# Designing a minibinder against a YheU family protein

A lone phenylalanine sits on a strand at this binding site, which also takes in a helix and the N-terminal loop. The target is a YheU family protein from an unclassified Marinobacterium, and the binder is a helical minibinder of 64 residues. Every structure and change in binding here comes from computation, with nothing measured in the lab.

Target sequence: MIVPANMLSDDALRGMIEEFVTRDGTDYGEQEVSLEERVEEVREQILTGKALIMFDSKTETTTIIPAEDLAKIQQQNAEQASE

Starting binder: NNSEEENEEMAREFLKFVRNQYRILAKRMSPEEIREEFLRIAKSIAEDEELFEDLKKIVEEFFQ

Co-folded model of the target and the binder:
């Protein structure tokens, strides 16, 4: 399920991005890039159409993927039998 | 030919999404703000009025 990011309020969008960037437990206090900087980078990619927010119901997780990866994944799935 | 099976699958996915995202968004947003957010999402993803009414009911029952 693709989440319509352009319909989200700023608080909702930031909340989803923040959860995504912190999910793996890599500490955002590494000094090189702050959590806020990472969130803003992802936000810019989403709002410019470079990235998409997807909810994967099988894993019950929200994921942020490059927009080009969605198109390739869909095309590759259609061609999967072409071994 | 929009099948009932397609609408039922979308409704199940939306319910899972609502449950998962409420936990995340509640850290910074009030329940009323989150409810309105989910209604906007439901309106955007629903392809027809019947599906939107189903998704709307999911939100309403979640926040009752």
């Amino acid at each position: 399920m693709i989440v319509p990011a352009n319909m989200l309020s700023d608080d909702a969008l930031r909340g989803m991005i923040e959860e995504f960037v912190t999910r793996d437990g890599t500490d955002y206090g590494e000094q090189e890039v702050s959590l806020e900087e990472r969130v803003e980078e992802v936000r810019e990619q989403i709002l410019t159409g470079k990235a998409l927010i997807m909810f994967d119901s099988k894993t019950e997780t929200t994921t942020i993927i490059p927009a080009e990866d969605l198109a390739k994944i869909q095309q590759q799935n259609a061609e999967q039998a072409s071994e | 030919n929009n099948s009932e099976e397609e609408n039922e699958e979308m409704a199940r996915e939306f319910l899972k999404f609502v449950r998962n995202q409420y936990r995340i968004l509640a850290k910074r947003m009030s329940p009323e703000e989150i409810r309105e957010e989910f209604l906007r999402i439901a309106k955007s993803i629903a392809e027809d009025e019947e599906l939107f009414e189903d998704l709307k009911k999911i939100v309403e029952e979640f926040f009752q």

Each round makes replacements in the best design so far and is compared with it.

## The target's N-terminal loop and its surroundings

Q: In round 1, binder Glu13 touches target Ser57, Glu37 meets target Leu8, Ser9 and Ala12, and Ile41 rests on target Pro4 and Leu8. Does E13I/E37Q/I41L weaken predicted binding?

A: No, it strengthens it, and all three replacements carry forward. Ile13 adds target Met1 and Phe55, Gln37 adds a hydrogen bond to the target's Met7 backbone, and Leu41 keeps the same partners. Extra nonpolar contact and hydrogen bonding may both help.

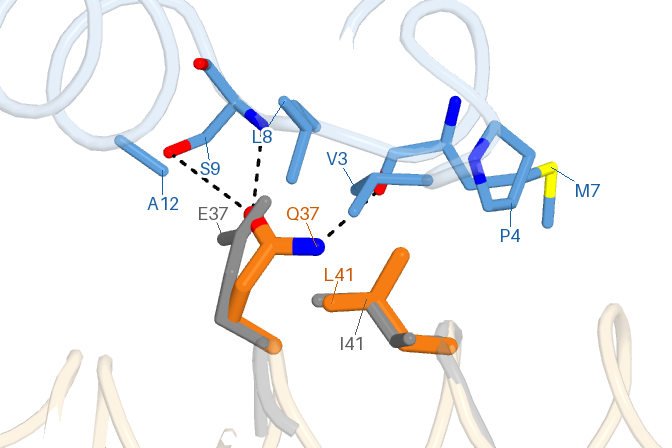
E37Q/I41L near target Pro4, Met7, Leu8 and Ser9, with old side chains gray, new ones orange and target residues blue. In every panel, a dashed line is a polar contact in that particular model; the description keeps to bonds found in a majority of the models.

Q: In round 2, binder Met29 covers target Asp11 and Ala12, Leu41 target Pro4 and Leu8, and Ser44 target Met7. Does M29S/L41Y/S44A raise predicted binding?

A: It doesn't; it lowers it sharply. Ser29 only grazes target Asp11, Tyr41 trades target Pro4 for Met7, and binder Gln21 loses a hydrogen bond. The shorter side chain and the bulkier one may both disturb the fit.

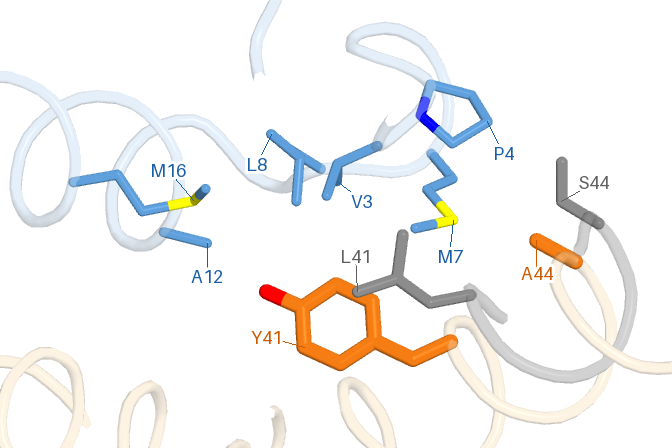
L41Y/S44A near target Pro4, Met7 and Leu8.

## The strands and the rim of the site

Q: In round 3, binder Asn20 touches target Phe55 and bonds to the Glu60 backbone, Ile24 touches target Glu19, and Asn1 and Glu50 have no lasting partners. How does N1S/N20Q/I24V/E50G rate?

A: Beneficial, by prediction, and it becomes the best design so far. Gln20 stays against target Phe55 but hydrogen-bonds to Thr62, while Val24 keeps target Glu19. The longer amide may suit the strand better, though no replacement is tested alone.

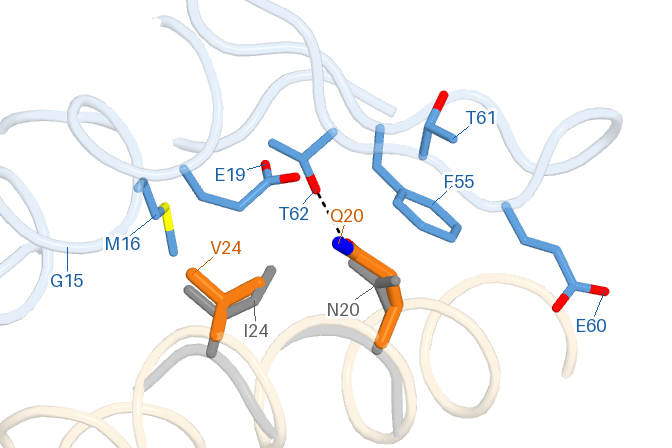
N20Q/I24V near target Glu19, Phe55, Glu60 and Thr62.

Q: In round 4, binder Arg40 lies against target Met7 and bonds to its backbone, while Ile45 covers target Met1 and Pro4. Does R40Y/I45N reduce predicted binding?

A: Yes, greatly. Tyr40 loses the hydrogen bond, and Asn45 merely brushes the target's loop. A polar amide is probably a poor cover for these nonpolar residues.

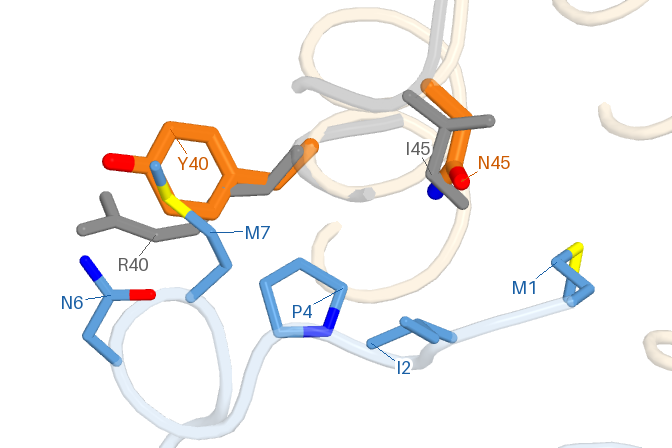
R40Y/I45N near target Met1, Pro4 and Met7.

Q: In round 5, binder Ala26 and Lys43 have no consistent target contact. Does A26S/K43R sacrifice predicted strength?

A: No, strength is roughly preserved, and the pair is not kept. Neither new residue engages the target, which likely explains the tie.

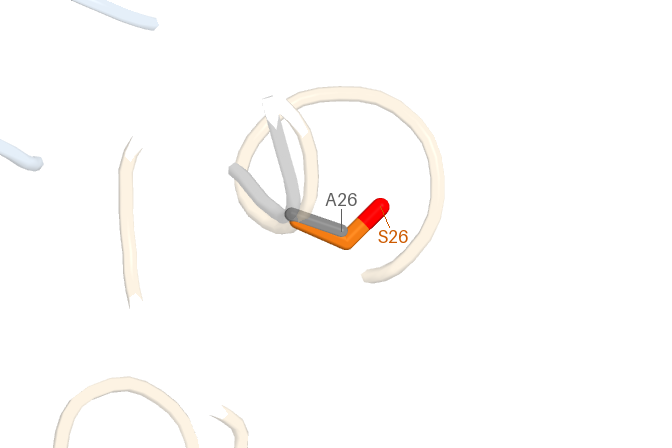
A26S, with no target residue close enough to draw.

## The patch between target Met1 and Phe55

Q: In round 6, binder Ile13 touches target Met1, Phe55 and Ser57, Phe17 target Met1, Val3, Met16 and Phe55, and Ser44 target Met7. Does I13F/F17D/S44M make a weaker predicted binder?

A: Yes, far weaker, with no reliable placement on the target. Asp17 would put a charge among nonpolar side chains, a plausible cause.

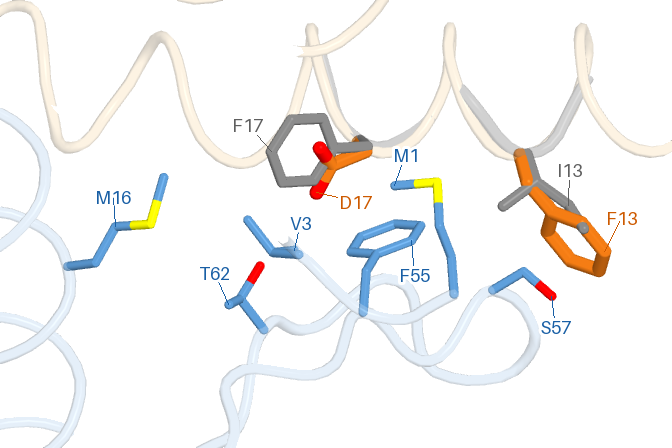
I13F/F17D laid onto the earlier design's pose, near target Met1, Val3, Met16 and Phe55.

Q: Round 7 changes binder Ile13, beside target Met1, Phe55 and Ser57, and Leu41, on target Pro4 and Leu8. Does I13T/L41Y raise predicted binding?

A: It doesn't; binding falls steeply. Thr13 keeps its partners, but Tyr41 leaves target Leu8 for Met1, Val3 and the Ile2 backbone. Binder Phe17 and Leu25 both lose target Met16, suggesting that the ring displaces the packing.

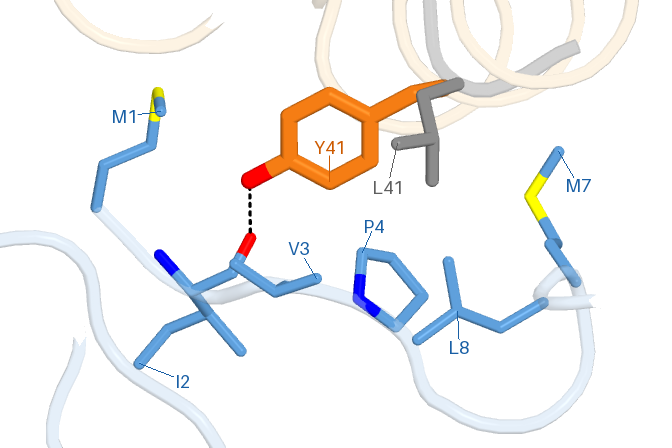
L41Y near target Met1, Ile2, Val3, Pro4 and Leu8.

Q: In round 8, binder Phe14 touches target Met1, Phe17 fills the nonpolar patch, Val24 meets target Glu19, and Leu41 covers target Pro4 and Leu8. How does F14K/F17Y/V24E/L41V rate?

A: Very harmful in the model, which finds no dependable pose. A buried hydroxyl on Tyr17 or repulsion between Glu24 and target Glu19 could contribute.

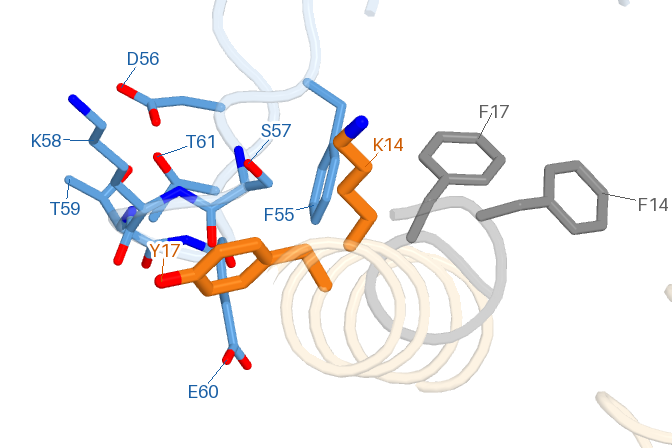
F14K/F17Y laid onto the earlier design's pose, near target Phe55, Ser57 and Glu60.

Q: In round 9, binder Phe17 spans target Met1, Val3, Met16 and Phe55, and Arg40 bonds to the target's Met7 backbone. Does F17Q/R40M reduce predicted binding?

A: Yes, severely, and the binder's position becomes uncertain. Glutamine lacks the ring's broad nonpolar face, and methionine cannot donate arginine's hydrogen bond; either loss may matter.

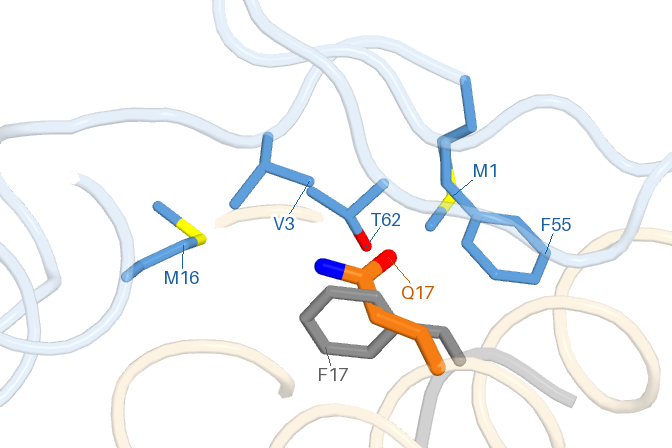
F17Q near target Met1, Val3, Met16 and Phe55.

Q: In round 10, binder Gln20 touches target Phe55 and bonds to Thr62, while Leu41 sits on target Pro4 and Leu8. Does Q20Y/L41F sacrifice predicted strength?

A: Yes, a great deal. Tyr20 hydrogen-bonds to target Glu19 and Arg23 instead of Thr62. Phe41 leaves target Leu8, and binder Phe17 loses target Met16. The new bonds apparently cannot offset the altered packing.

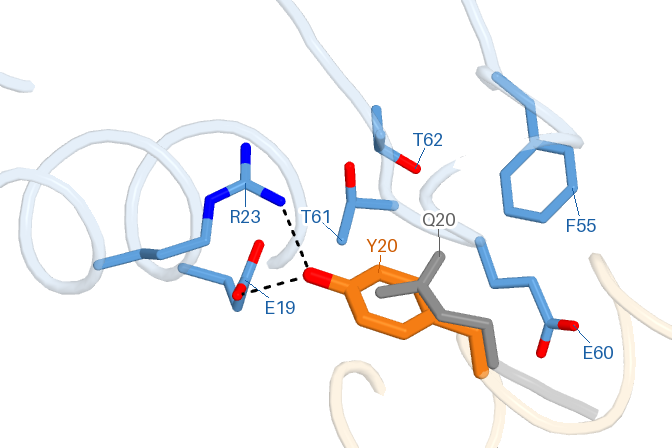
Q20Y near target Glu19, Arg23, Phe55 and Thr62.

Q: In round 11, binder Lys16 lies along target Phe55 and Glu60, Phe17 occupies the patch, and Leu41 and Ser44 meet the target's N-terminal loop. Does K16Y/F17W/L41F/S44D weaken predicted binding?

A: Yes, drastically, leaving no trustworthy pose. Three enlarged side chains may crowd the interface, and Asp44 would bring a charge beside target Met7.

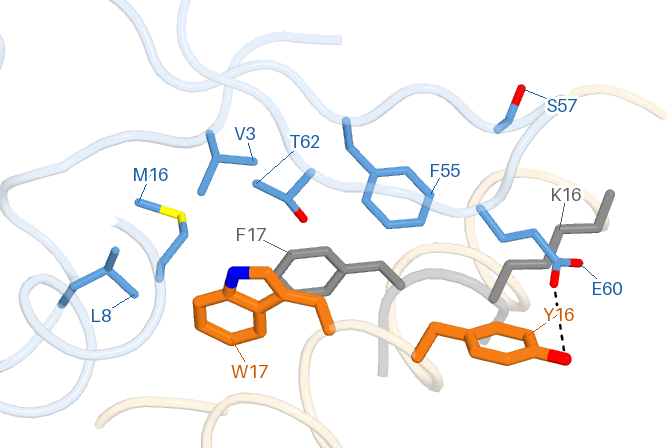
K16Y/F17W near target Val3, Met16, Phe55 and Glu60.

Q: In round 12, binder Met10 touches target Met1, and binder Arg23 has no regular partner. Does M10Q/R23P raise predicted binding?

A: It does, and both replacements join the best design so far. Neither Gln10 nor Pro23 holds a target contact, so contacts do not explain the gain. Proline inside a helix usually strains it, making this a result to generalize cautiously.

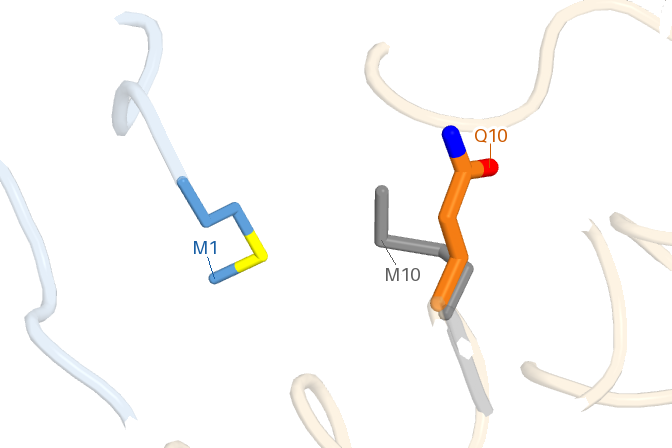
M10Q near target Met1.

## The target's helix and its flanks

Q: In round 13, binder Leu25 rests on target Ala12 and Met16, while Gln37 hydrogen-bonds to target Met7 and Ser9. How does L25M/Q37F rate?

A: Strongly harmful, as modelled. Met25 makes only glancing contact, and Phe37 touches target Val3, Met7 and Leu8 without hydrogen bonds. The loop's exposed polar groups probably favor a polar partner.

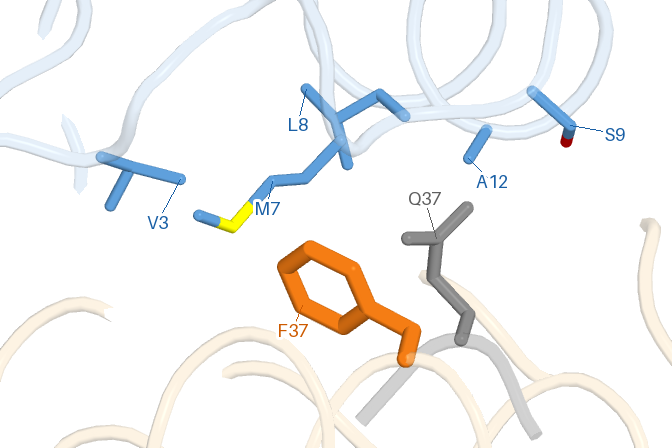
Q37F near target Val3, Met7, Leu8 and Ser9.

Q: In round 14, binder Lys16 touches target Phe55 and Glu60, and Phe17 reaches from target Met1 and Val3 to Met16 and Phe55. Does K16S/F17T reduce predicted binding?

A: Yes, heavily, and no convincing complex emerges. Two short polar side chains would likely leave target Phe55 poorly covered.

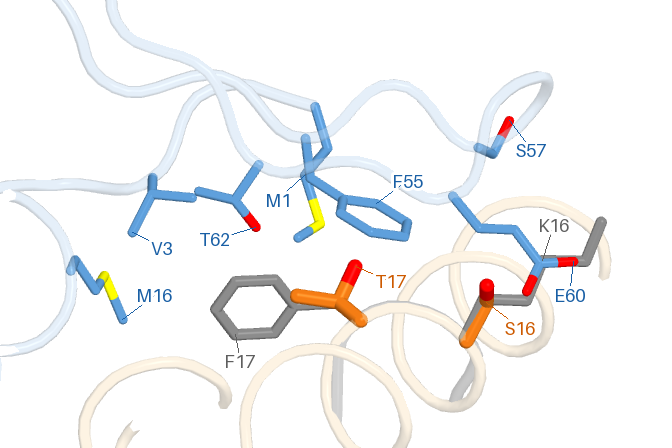
K16S/F17T laid onto the earlier design's pose, near target Met16, Phe55 and Glu60.

Q: In round 15, binder Leu41 contacts target Pro4 and Leu8, and Ser44 contacts target Met7. Does L41F/S44A sacrifice predicted strength?

A: Yes, clearly, though less than other variants with a ring at position 41. Ala44 keeps target Met7, but Phe41 trades target Leu8 for Val3, and binder Ile45 loses target Met1. Every ring modelled here gives up one of leucine's partners, suggesting a shape mismatch.

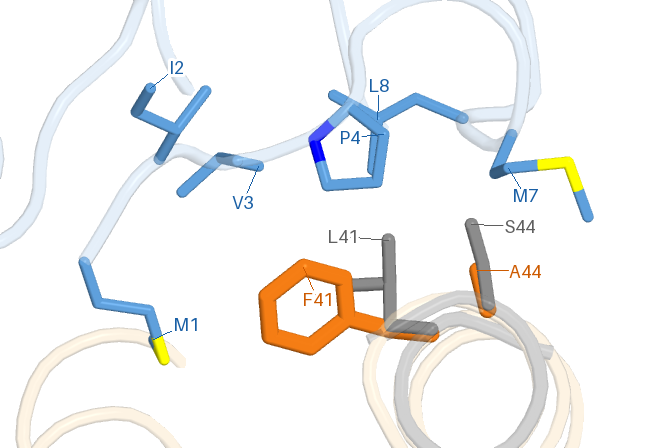
L41F/S44A near target Val3, Pro4, Met7 and Leu8.

Q: In round 16, binder Gln21 touches target Met16 and bonds to Thr62, while Leu25 and Met29 cover target Asp11, Ala12 and Met16 between them. Does Q21K/L25I/M29L make a weaker predicted binder?

A: Yes, much weaker, with no settled docking position. Lys21 may bury a charge against target Met16, and the other replacements may fit the helix poorly.

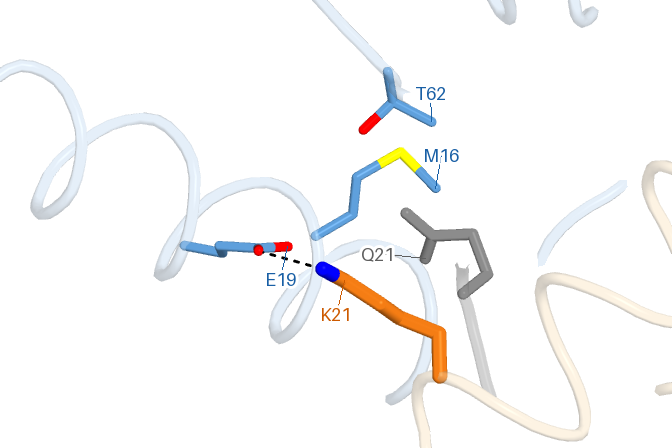
Q21K near target Met16, Glu19 and Thr62.

Q: In round 17, binder Met29 lies on target Asp11 and Ala12, and Ile45 on target Met1 and Pro4. Does M29P/I45Y raise predicted binding?

A: It doesn't; it lowers it substantially. Pro29 scarcely reaches target Asp11, and Tyr45 loses target Pro4. Binder Arg28 gains a salt bridge to target Asp11, seemingly too little to repay the lost packing.

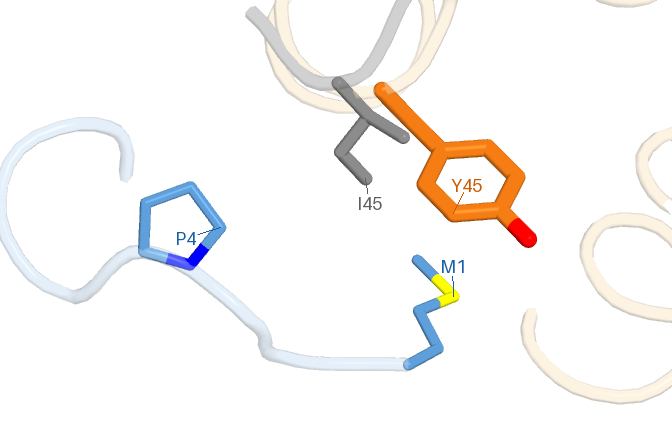
I45Y near target Met1 and Pro4.

## The whole interface

The best design overall comes from round 12 and includes the replacements of rounds 1 and 3. Its modelled interface is confident, and it is predicted to bind far better than the start.

Final binder: SNSEEENEEQARIFLKFVRQQYPVLAKRMSPEEIREQFLRLAKSIAEDEGLFEDLKKIVEEFFQ

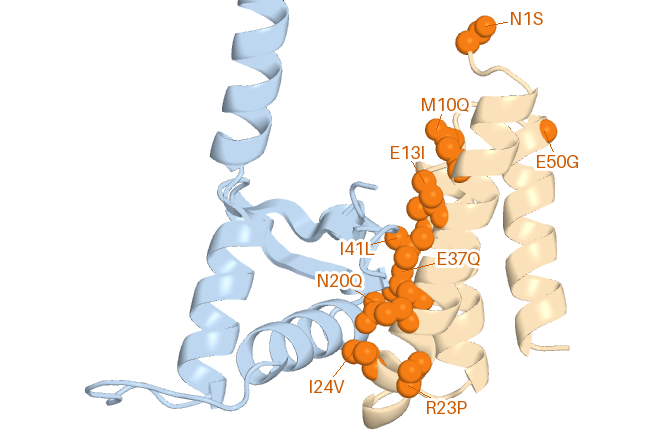
The final complex, with the target pale blue, the binder pale orange and side chains that differ from the start as orange spheres.

Q: What does this target want from a binder?

A: The predictions favor a nonpolar core, with binder Phe17 amid target Met1, Val3, Met16 and Phe55, and Ile13 alongside. They favor aliphatic Leu41 and Ile45 on the target's N-terminal loop, and Leu25 and Met29 on its helix. Around these, binder Gln20 and Gln21 hydrogen-bond to target Thr62, Gln37 bonds to target Met7 and Ser9, and Arg28 pairs with target Glu18.

The predictions argue against replacing binder Phe17, putting rings at binder positions 37, 41 or 45, shortening Met29, and bringing charges into the core. Because the replacements come in groups, these are patterns across variants, and no single replacement's effect is established.